# Tuning a minibinder against an integrase DNA-binding domain-containing protein

The starting design is an 83-residue minibinder that rests its strands and loops against an integrase DNA-binding domain-containing protein from Enterobacterales.

Target sequence: MKLTDLAIKRAKPKEKTYTLADGNGLSLLIDTNGSKGWRYRYQFAGKTKMISLGIYPVVTLNEARTQGASIL

Starting design: DSLRERVREVEVTKDERLKRLARRLARALRELLKRNPNFRFLIALDNSGEIPVFVRDSSGKPHVFPFTPKAFERFVKVVERLA

Computed backbone of the complex, before any changes:
């Protein structure tokens, strides 16, 4: 369930954009060009919303988790 | 943790006016936190067109306030007056 740096480094782009979940609303979106972007999903007024937290590895796994924890 | 860690910003957007407003807000919030240090804030600027401000209050309860740009600017000014 939880991501590791190794799993992230091994994640390769595919024909379609896909995500790898870390849990607690945090996921990593792997774009077709190989860019790896952090996404945080949250609830507001019964709706699921999502924000971008920046690009791996400029934003590290620990930094993304810390920002997500600030929300929880 | 430091006051810097208690007010965080995520600035994915290219909108320089919103970035400047968010930095003003963060500065003002850090001043208010000197008087009431148990709050934590995350100001999120992505390309969605809304500015969610996430707050963890003194009891640890989470809140979110998704602002429009106009409401965000008014909120920044209010917080600056309180600081």
């Amino acid at each position: 369930m939880k991501l590791t740096d190794l799993a992230i480094k091994r994640a390769k782009p595919k024909e379609k954009t896909y995500t790898l979940a870390d849990g607690n609303g945090l996921s990593l979106l792997i774009d077709t060009n190989g860019s790896k972007g952090w996404r945080y999903r949250y609830q507001f007024a019964g709706k699921t919303k999502m924000i971008s937290l920046g690009i791996y590895p400029v934003v590290t796994l620990n930094e993304a988790r810390t920002q997500g924890a600030s929300i929880l | 943790d430091s006051l810097r860690e208690r007010v965080r910003e995520v600035e994915v957007t290219k909108d320089e006016r919103l970035k400047r407003l968010a930095r003003r807000l963060a500065r003002a919030l850090r001043e208010l936190l000197k008087r009431n240090p148990n709050f934590r804030f995350l100001i999120a600027l992505d390309n969605s067109g809304e500015i969610p401000v996430f707050v963890r209050d003194s009891s640890g309860k989470p809140h979110v306030f998704p602002f429009t740009p106009k409401a965000f600017e008014r909120f920044v000014k209010v917080v600056e007056r309180l600081a």

Much of the interface is nonpolar. Binder V10 lies against target L53 and Q67, binder V12 against target S52 and L53, and binder L42 against target I71. Binder F54 reaches target Y42, I51 and I71, while binder V64 and P66 meet target F44.

Among the polar contacts, binder D46 hydrogen-bonds to the target backbone at S52, and binder R56 does so at A69 and L72. Binder E50 forms a salt bridge with target K49.

Every structure here, and every gain, loss or tie, is computed rather than measured. Each step starts from the best design so far and is compared with it.

## Step 1: D46->T, E50->Y and F54->Y

What happens when two acidic loop residues become threonine and tyrosine, and a phenylalanine on the third strand gains a hydroxyl?

Result: The variant scores below the starting design and has no reliable predicted pose. The swaps remove the charge that pairs with target K49, alter the side chain that bonds to target S52, and add a polar group to the ring beside target I51 and I71. Any of these could contribute.

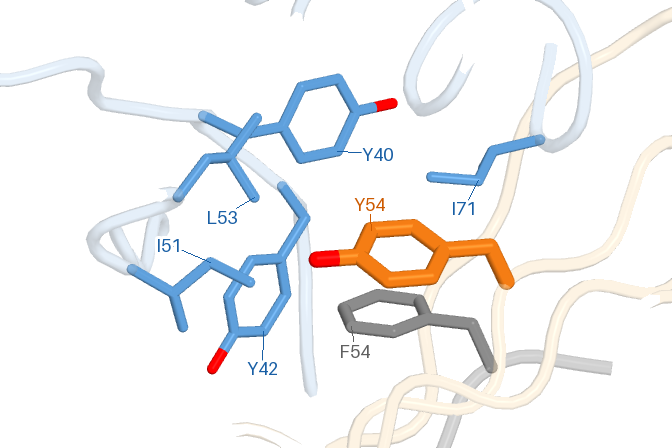
Close-up of F54->Y, with the old side chain gray, the new one orange, and target Y40, Y42, I51, L53 and I71 blue. These views use one predicted model apiece and draw its polar contacts as dashes; the text goes by what most predictions agree on, which may be fewer bonds.

## Step 2: V10->Y, F54->L and R56->K

How does the binder fare with a larger side chain on its first strand and two smaller ones on its third?

Result: Computed binding goes down, and the binder cannot be placed with confidence. Tyrosine may crowd target L53 and Q67, leucine may cover less than the ring it replaces, and lysine offers fewer hydrogen-bond donors than arginine. These effects cannot be separated here.

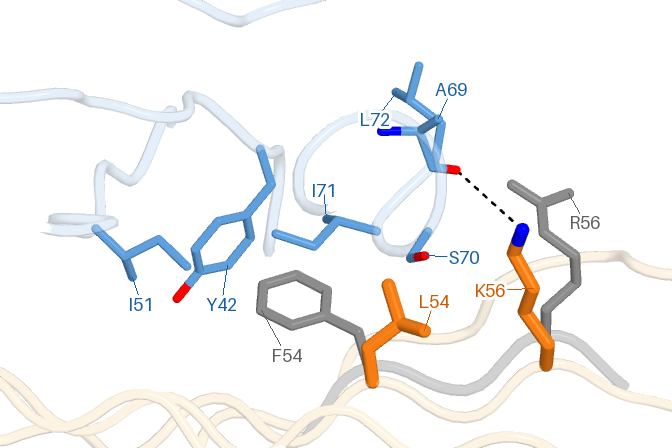
R56->K and F54->L, with target Y42, I51, A69, S70, I71 and L72.

## Step 3: L42->Q

What does a polar amide do in place of leucine on the binder's second strand?

Result: This swap scores below the starting design. Binder L42 rests on target I71, whereas the glutamine variant has no dependable pose. Isoleucine's side chain offers an amide no hydrogen-bond partner, so this spot probably prefers a nonpolar neighbor.

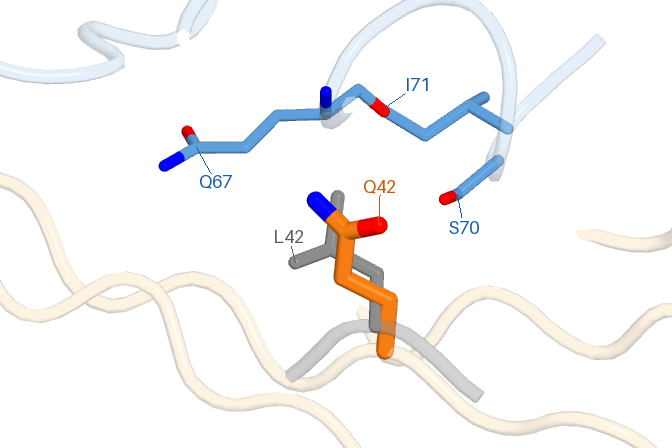
L42->Q, with target Q67, S70 and I71.

## Step 4: R8->A, E9->V and D46->L

What follows when three charged binder residues turn nonpolar?

Result: Computed binding goes down, leaving the pose uncertain. On the first strand, binder R8 and E9 only graze the target helix around Q67. Binder D46 is more involved, lying against target I51 and S52 and making a hydrogen bond that leucine's side chain cannot. That loss is a plausible cause, though it is not tested alone.

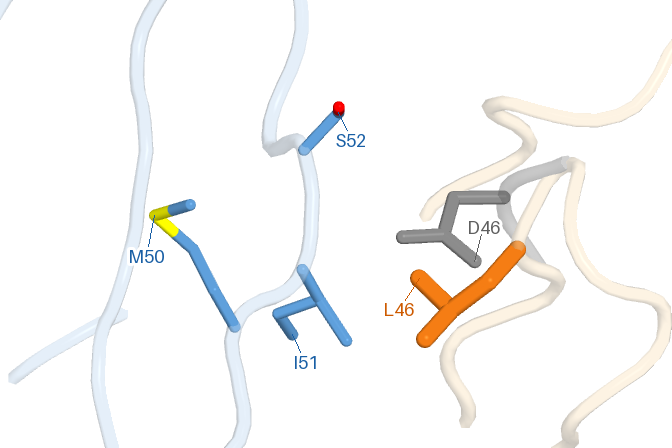
D46->L, with the variant laid onto the earlier pose beside target M50, I51 and S52.

## Step 5: R8->L

And if only that arginine changes, this time to leucine?

Result: The score is about level, and the starting design stays. Arginine brushes target T66, Q67 and S70, and leucine brushes the last two. The position seems too peripheral for this swap to matter.

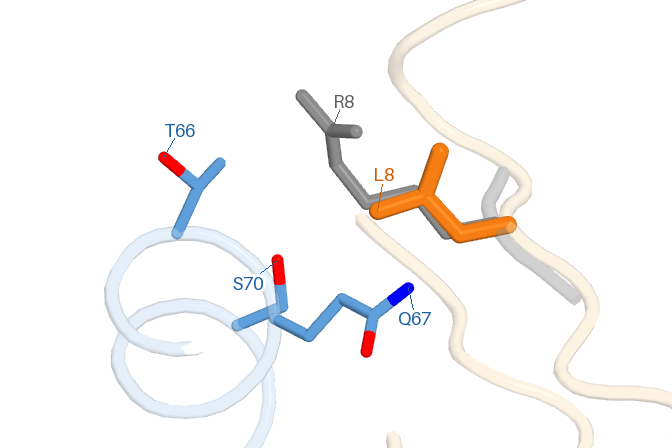
R8->L, with target T66, Q67 and S70.

## Step 6: P66->Q

How does glutamine compare with proline on the binder's fourth strand?

Result: Computed binding goes up, and Q66 is carried forward. Proline sits against target F44. Glutamine keeps that contact and adds a hydrogen bond to target Y42. Its methylene groups can lie on a ring while its amide reaches a polar partner, which probably suits this pair of aromatic residues.

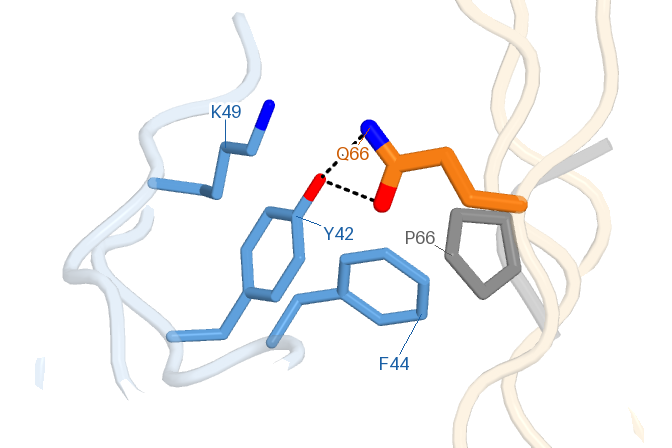
P66->Q, with target Y42, F44 and K49.

## Step 7: P52->A

What about exchanging another proline, on the third strand, for alanine?

Result: The variant scores below the best design so far, with no clear placement on the target. Binder P52 nestles against target Y42 and I51. Alanine has less nonpolar surface and leaves the backbone freer, so the cost may lie in packing, local shape or both.

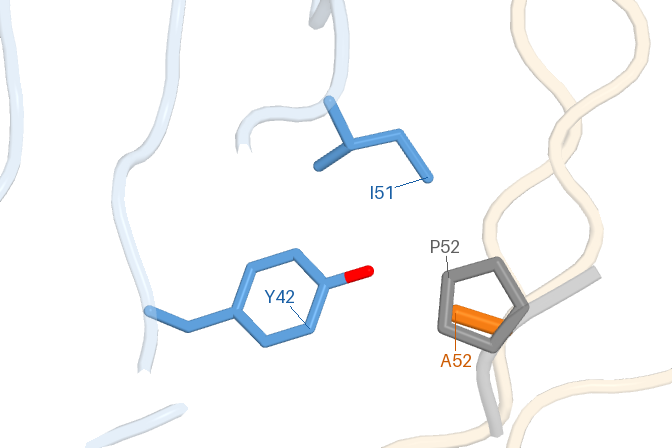
P52->A, with target Y42 and I51.

## Step 8: Q66->K

What changes when binder Q66 trades its amide for a positive charge?

Result: Computed binding goes down, and no trustworthy pose emerges. Lysine may fail to reproduce glutamine's hydrogen bond to target Y42, and nearby target K49 may repel it. A long polar side chain is apparently not enough.

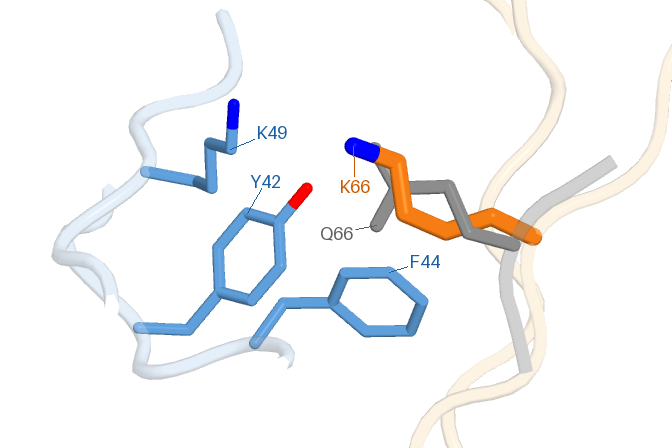
Q66->K, with target Y42, F44 and K49.

## Step 9: E11->M, N47->I and R56->K

What happens when two loop residues become nonpolar and a strand arginine becomes lysine?

Result: The combination scores above the best design so far, and all three swaps are kept. Binder N47 has no lasting target contact, but I47 lies against target M50 and forms a backbone-to-backbone hydrogen bond with it. Neighboring binder D46 shifts from target I51 and S52 to hydrogen-bond with target Y42 and the M50 backbone.

Binder position 11 stays out of steady contact. Binder K56 keeps arginine's bond to the target L72 backbone but loses one to I71, and binder P52 leaves target I51. The loop's new contacts look like the source of the gain, although this step alone cannot establish that.

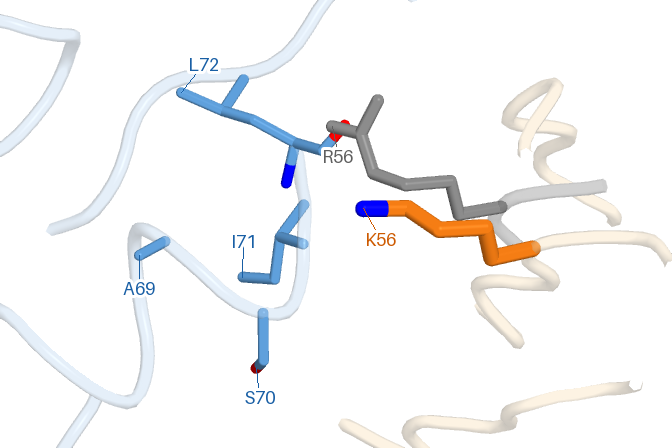
R56->K, with target A69, S70, I71 and L72.

## Step 10: V64->W

How does tryptophan fare on the fourth strand, facing two of the target's aromatic rings?

Result: Computed binding goes down. Valine and tryptophan both lie against target Y42 and F44, so the contacts do not explain the drop. The extra bulk finds no new partner and may simply fit less comfortably.

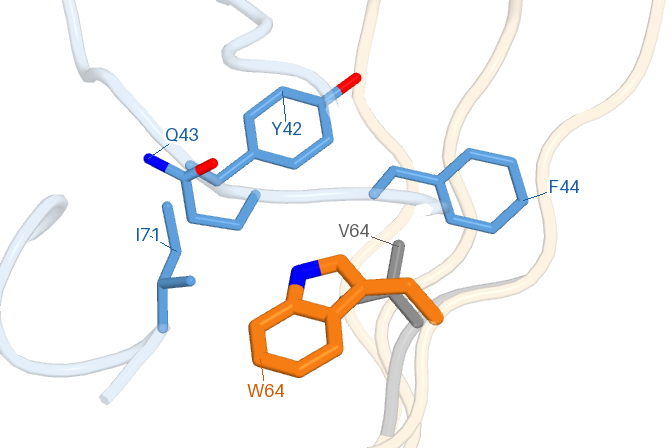
V64->W, with target Y42, Q43, F44 and I71.

## Step 11: I47->N

What if binder position 47 returns to asparagine while M11 and K56 remain?

Result: The reversal scores below the best design so far. Position 47 loses both its packing and its backbone bond with target M50, and binder D46 swings back to target I51 and S52. This isolates one swap from step 9 and shows that I47 contributes. Its nonpolar side chain probably holds the loop where the two backbones can pair.

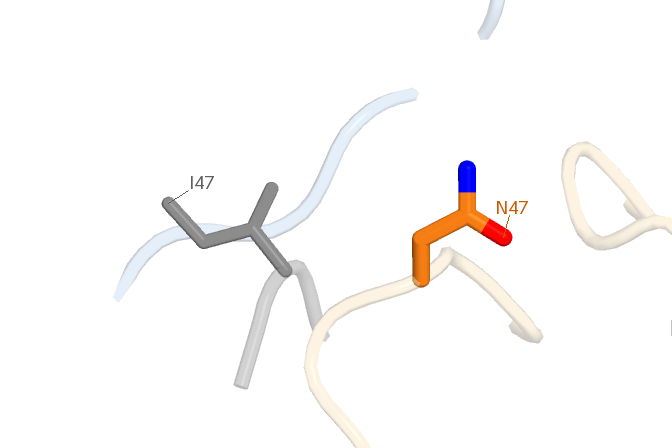
I47->N, with the old binder laid onto the new pose and no target residue close enough to draw.

## Step 12: E50->D

What comes of shortening an acidic loop residue while keeping its charge?

Result: Computed binding is essentially unchanged, and binder E50 stays. Aspartate loses the salt bridge to target K49, while binder D46 and Q66 come to rest against that lysine. Either the bridge is worth little or the new contacts make up for it.

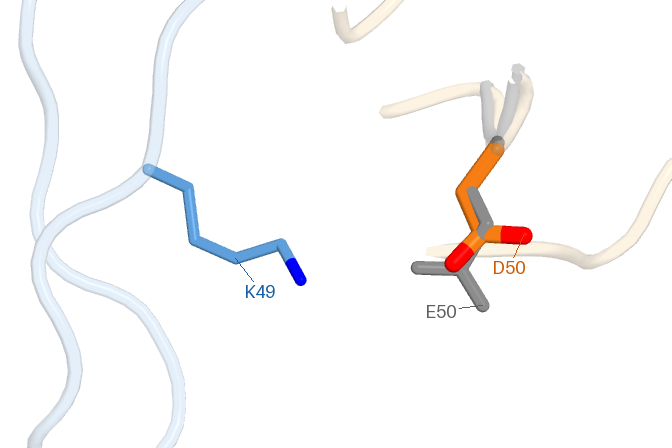
E50->D, with target K49.

## Step 13: I47->Y

How does an aromatic ring compare with isoleucine in the same loop?

Result: The two score about the same, so binder I47 remains. Tyrosine preserves the packing and backbone bond with target M50 and also reaches target R39, I51 and S52. Meanwhile, binder D46 loses its bond to the M50 backbone and binder E50 loses its salt bridge. These changes may cancel, or the hold on M50, which asparagine lacks, may be what chiefly matters.

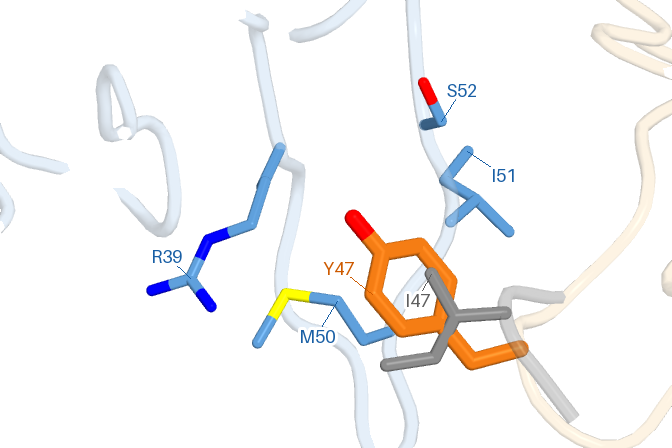
I47->Y, with target R39, M50, I51 and S52.

## Step 14: L42->F

What does phenylalanine do in place of the second strand's leucine?

Result: Computed binding goes up, and F42 joins the best design so far. The ring keeps leucine's contact with target I71 and extends to target Q67, while binder P52 regains target I51. Together with the glutamine result, this suggests that the target helix favors a broad nonpolar surface here.

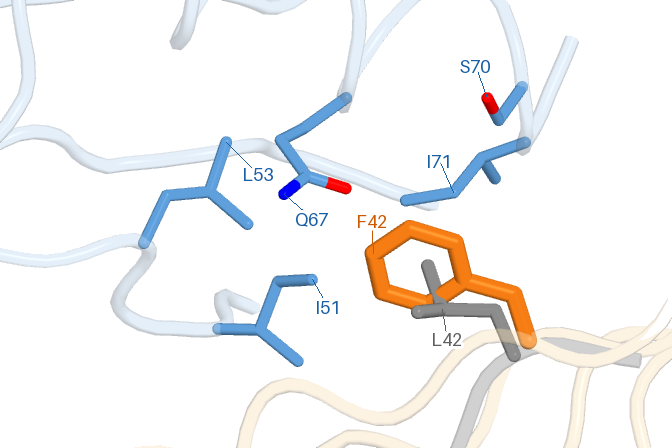
L42->F, with target I51, L53, Q67, S70 and I71.

## Step 15: E9->L

What is the effect of turning a first-strand glutamate into leucine?

Result: The variant scores below the best design so far. Neither residue touches the target consistently, so the effect appears indirect. Binder I47 loses its backbone bond with target M50, binder D46 moves from target Y42 to I51 and S52, and binder F54 takes over from A44 against target I51. The loop change resembles step 11, but the contacts do not reveal why this swap triggers it.

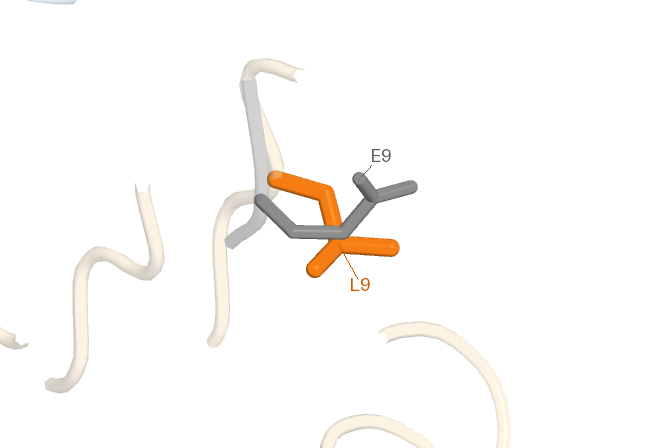
E9->L, with no target residue near enough to draw.

## Step 16: F42->M, I47->N and Q66->V

What happens when the second strand, the following loop and the fourth strand change together?

Result: Computed binding goes down sharply, and none of the swaps is kept. Binder M42 touches target I71 but no longer Q67, and binder N47 lets go of target M50. Binder V66 still meets target F44, but neither it nor binder D46 bonds to target Y42. I47->N is already unfavorable alone, though each swap's share of this large drop is unknown.

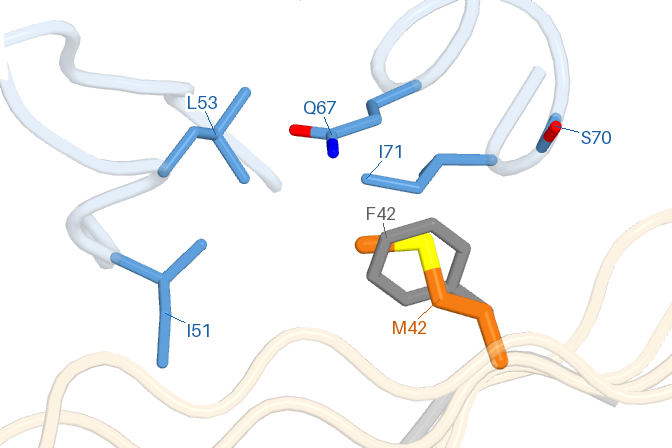
F42->M, with target I51, L53, Q67, S70 and I71.

## The final design and what the target wants

The overall best is the design from step 14, carrying E11->M, L42->F, N47->I, R56->K and P66->Q. It scores far above the start, and its interface is predicted with confidence.

Final design: DSLRERVREVMVTKDERLKRLARRLARALRELLKRNPNFRFFIALDISGEIPVFVKDSSGKPHVFQFTPKAFERFVKVVERLA

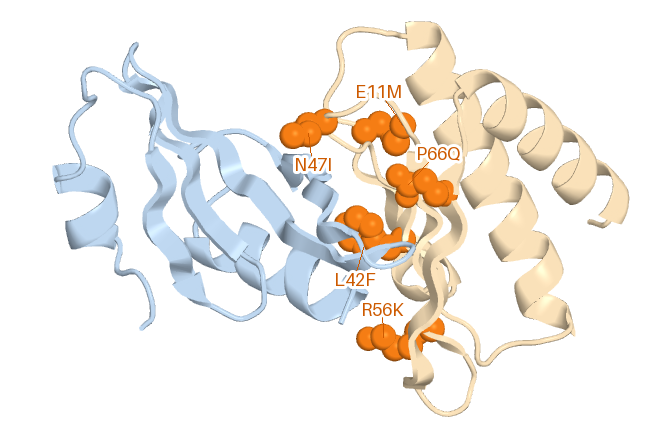
The whole final complex, with the target pale blue, the binder pale orange and side chains that differ from the start as orange spheres.

The predictions favor nonpolar packing secured by well-placed hydrogen bonds. Binder position 42 does best with phenylalanine against target Q67 and I71. Position 47 suits isoleucine or tyrosine, resting on target M50 while the backbones pair. Position 66 favors glutamine, which touches target F44 and bonds to target Y42.

Around these, the predictions favor keeping binder P52 and a compact V64. Binder V10, V12, A44 and F54 supply further packing, D46 bonds to target Y42 and M50, and K56 bonds to target L72, although none is tested alone. Binder positions 8 and 50 each tolerate the single swap tried.

The computed results argue against glutamine at binder position 42, asparagine at 47, alanine at 52, tryptophan at 64 and lysine at 66. They also disfavor leucine at 9, which makes no steady contact itself yet appears to unsettle the loop's hold on target M50.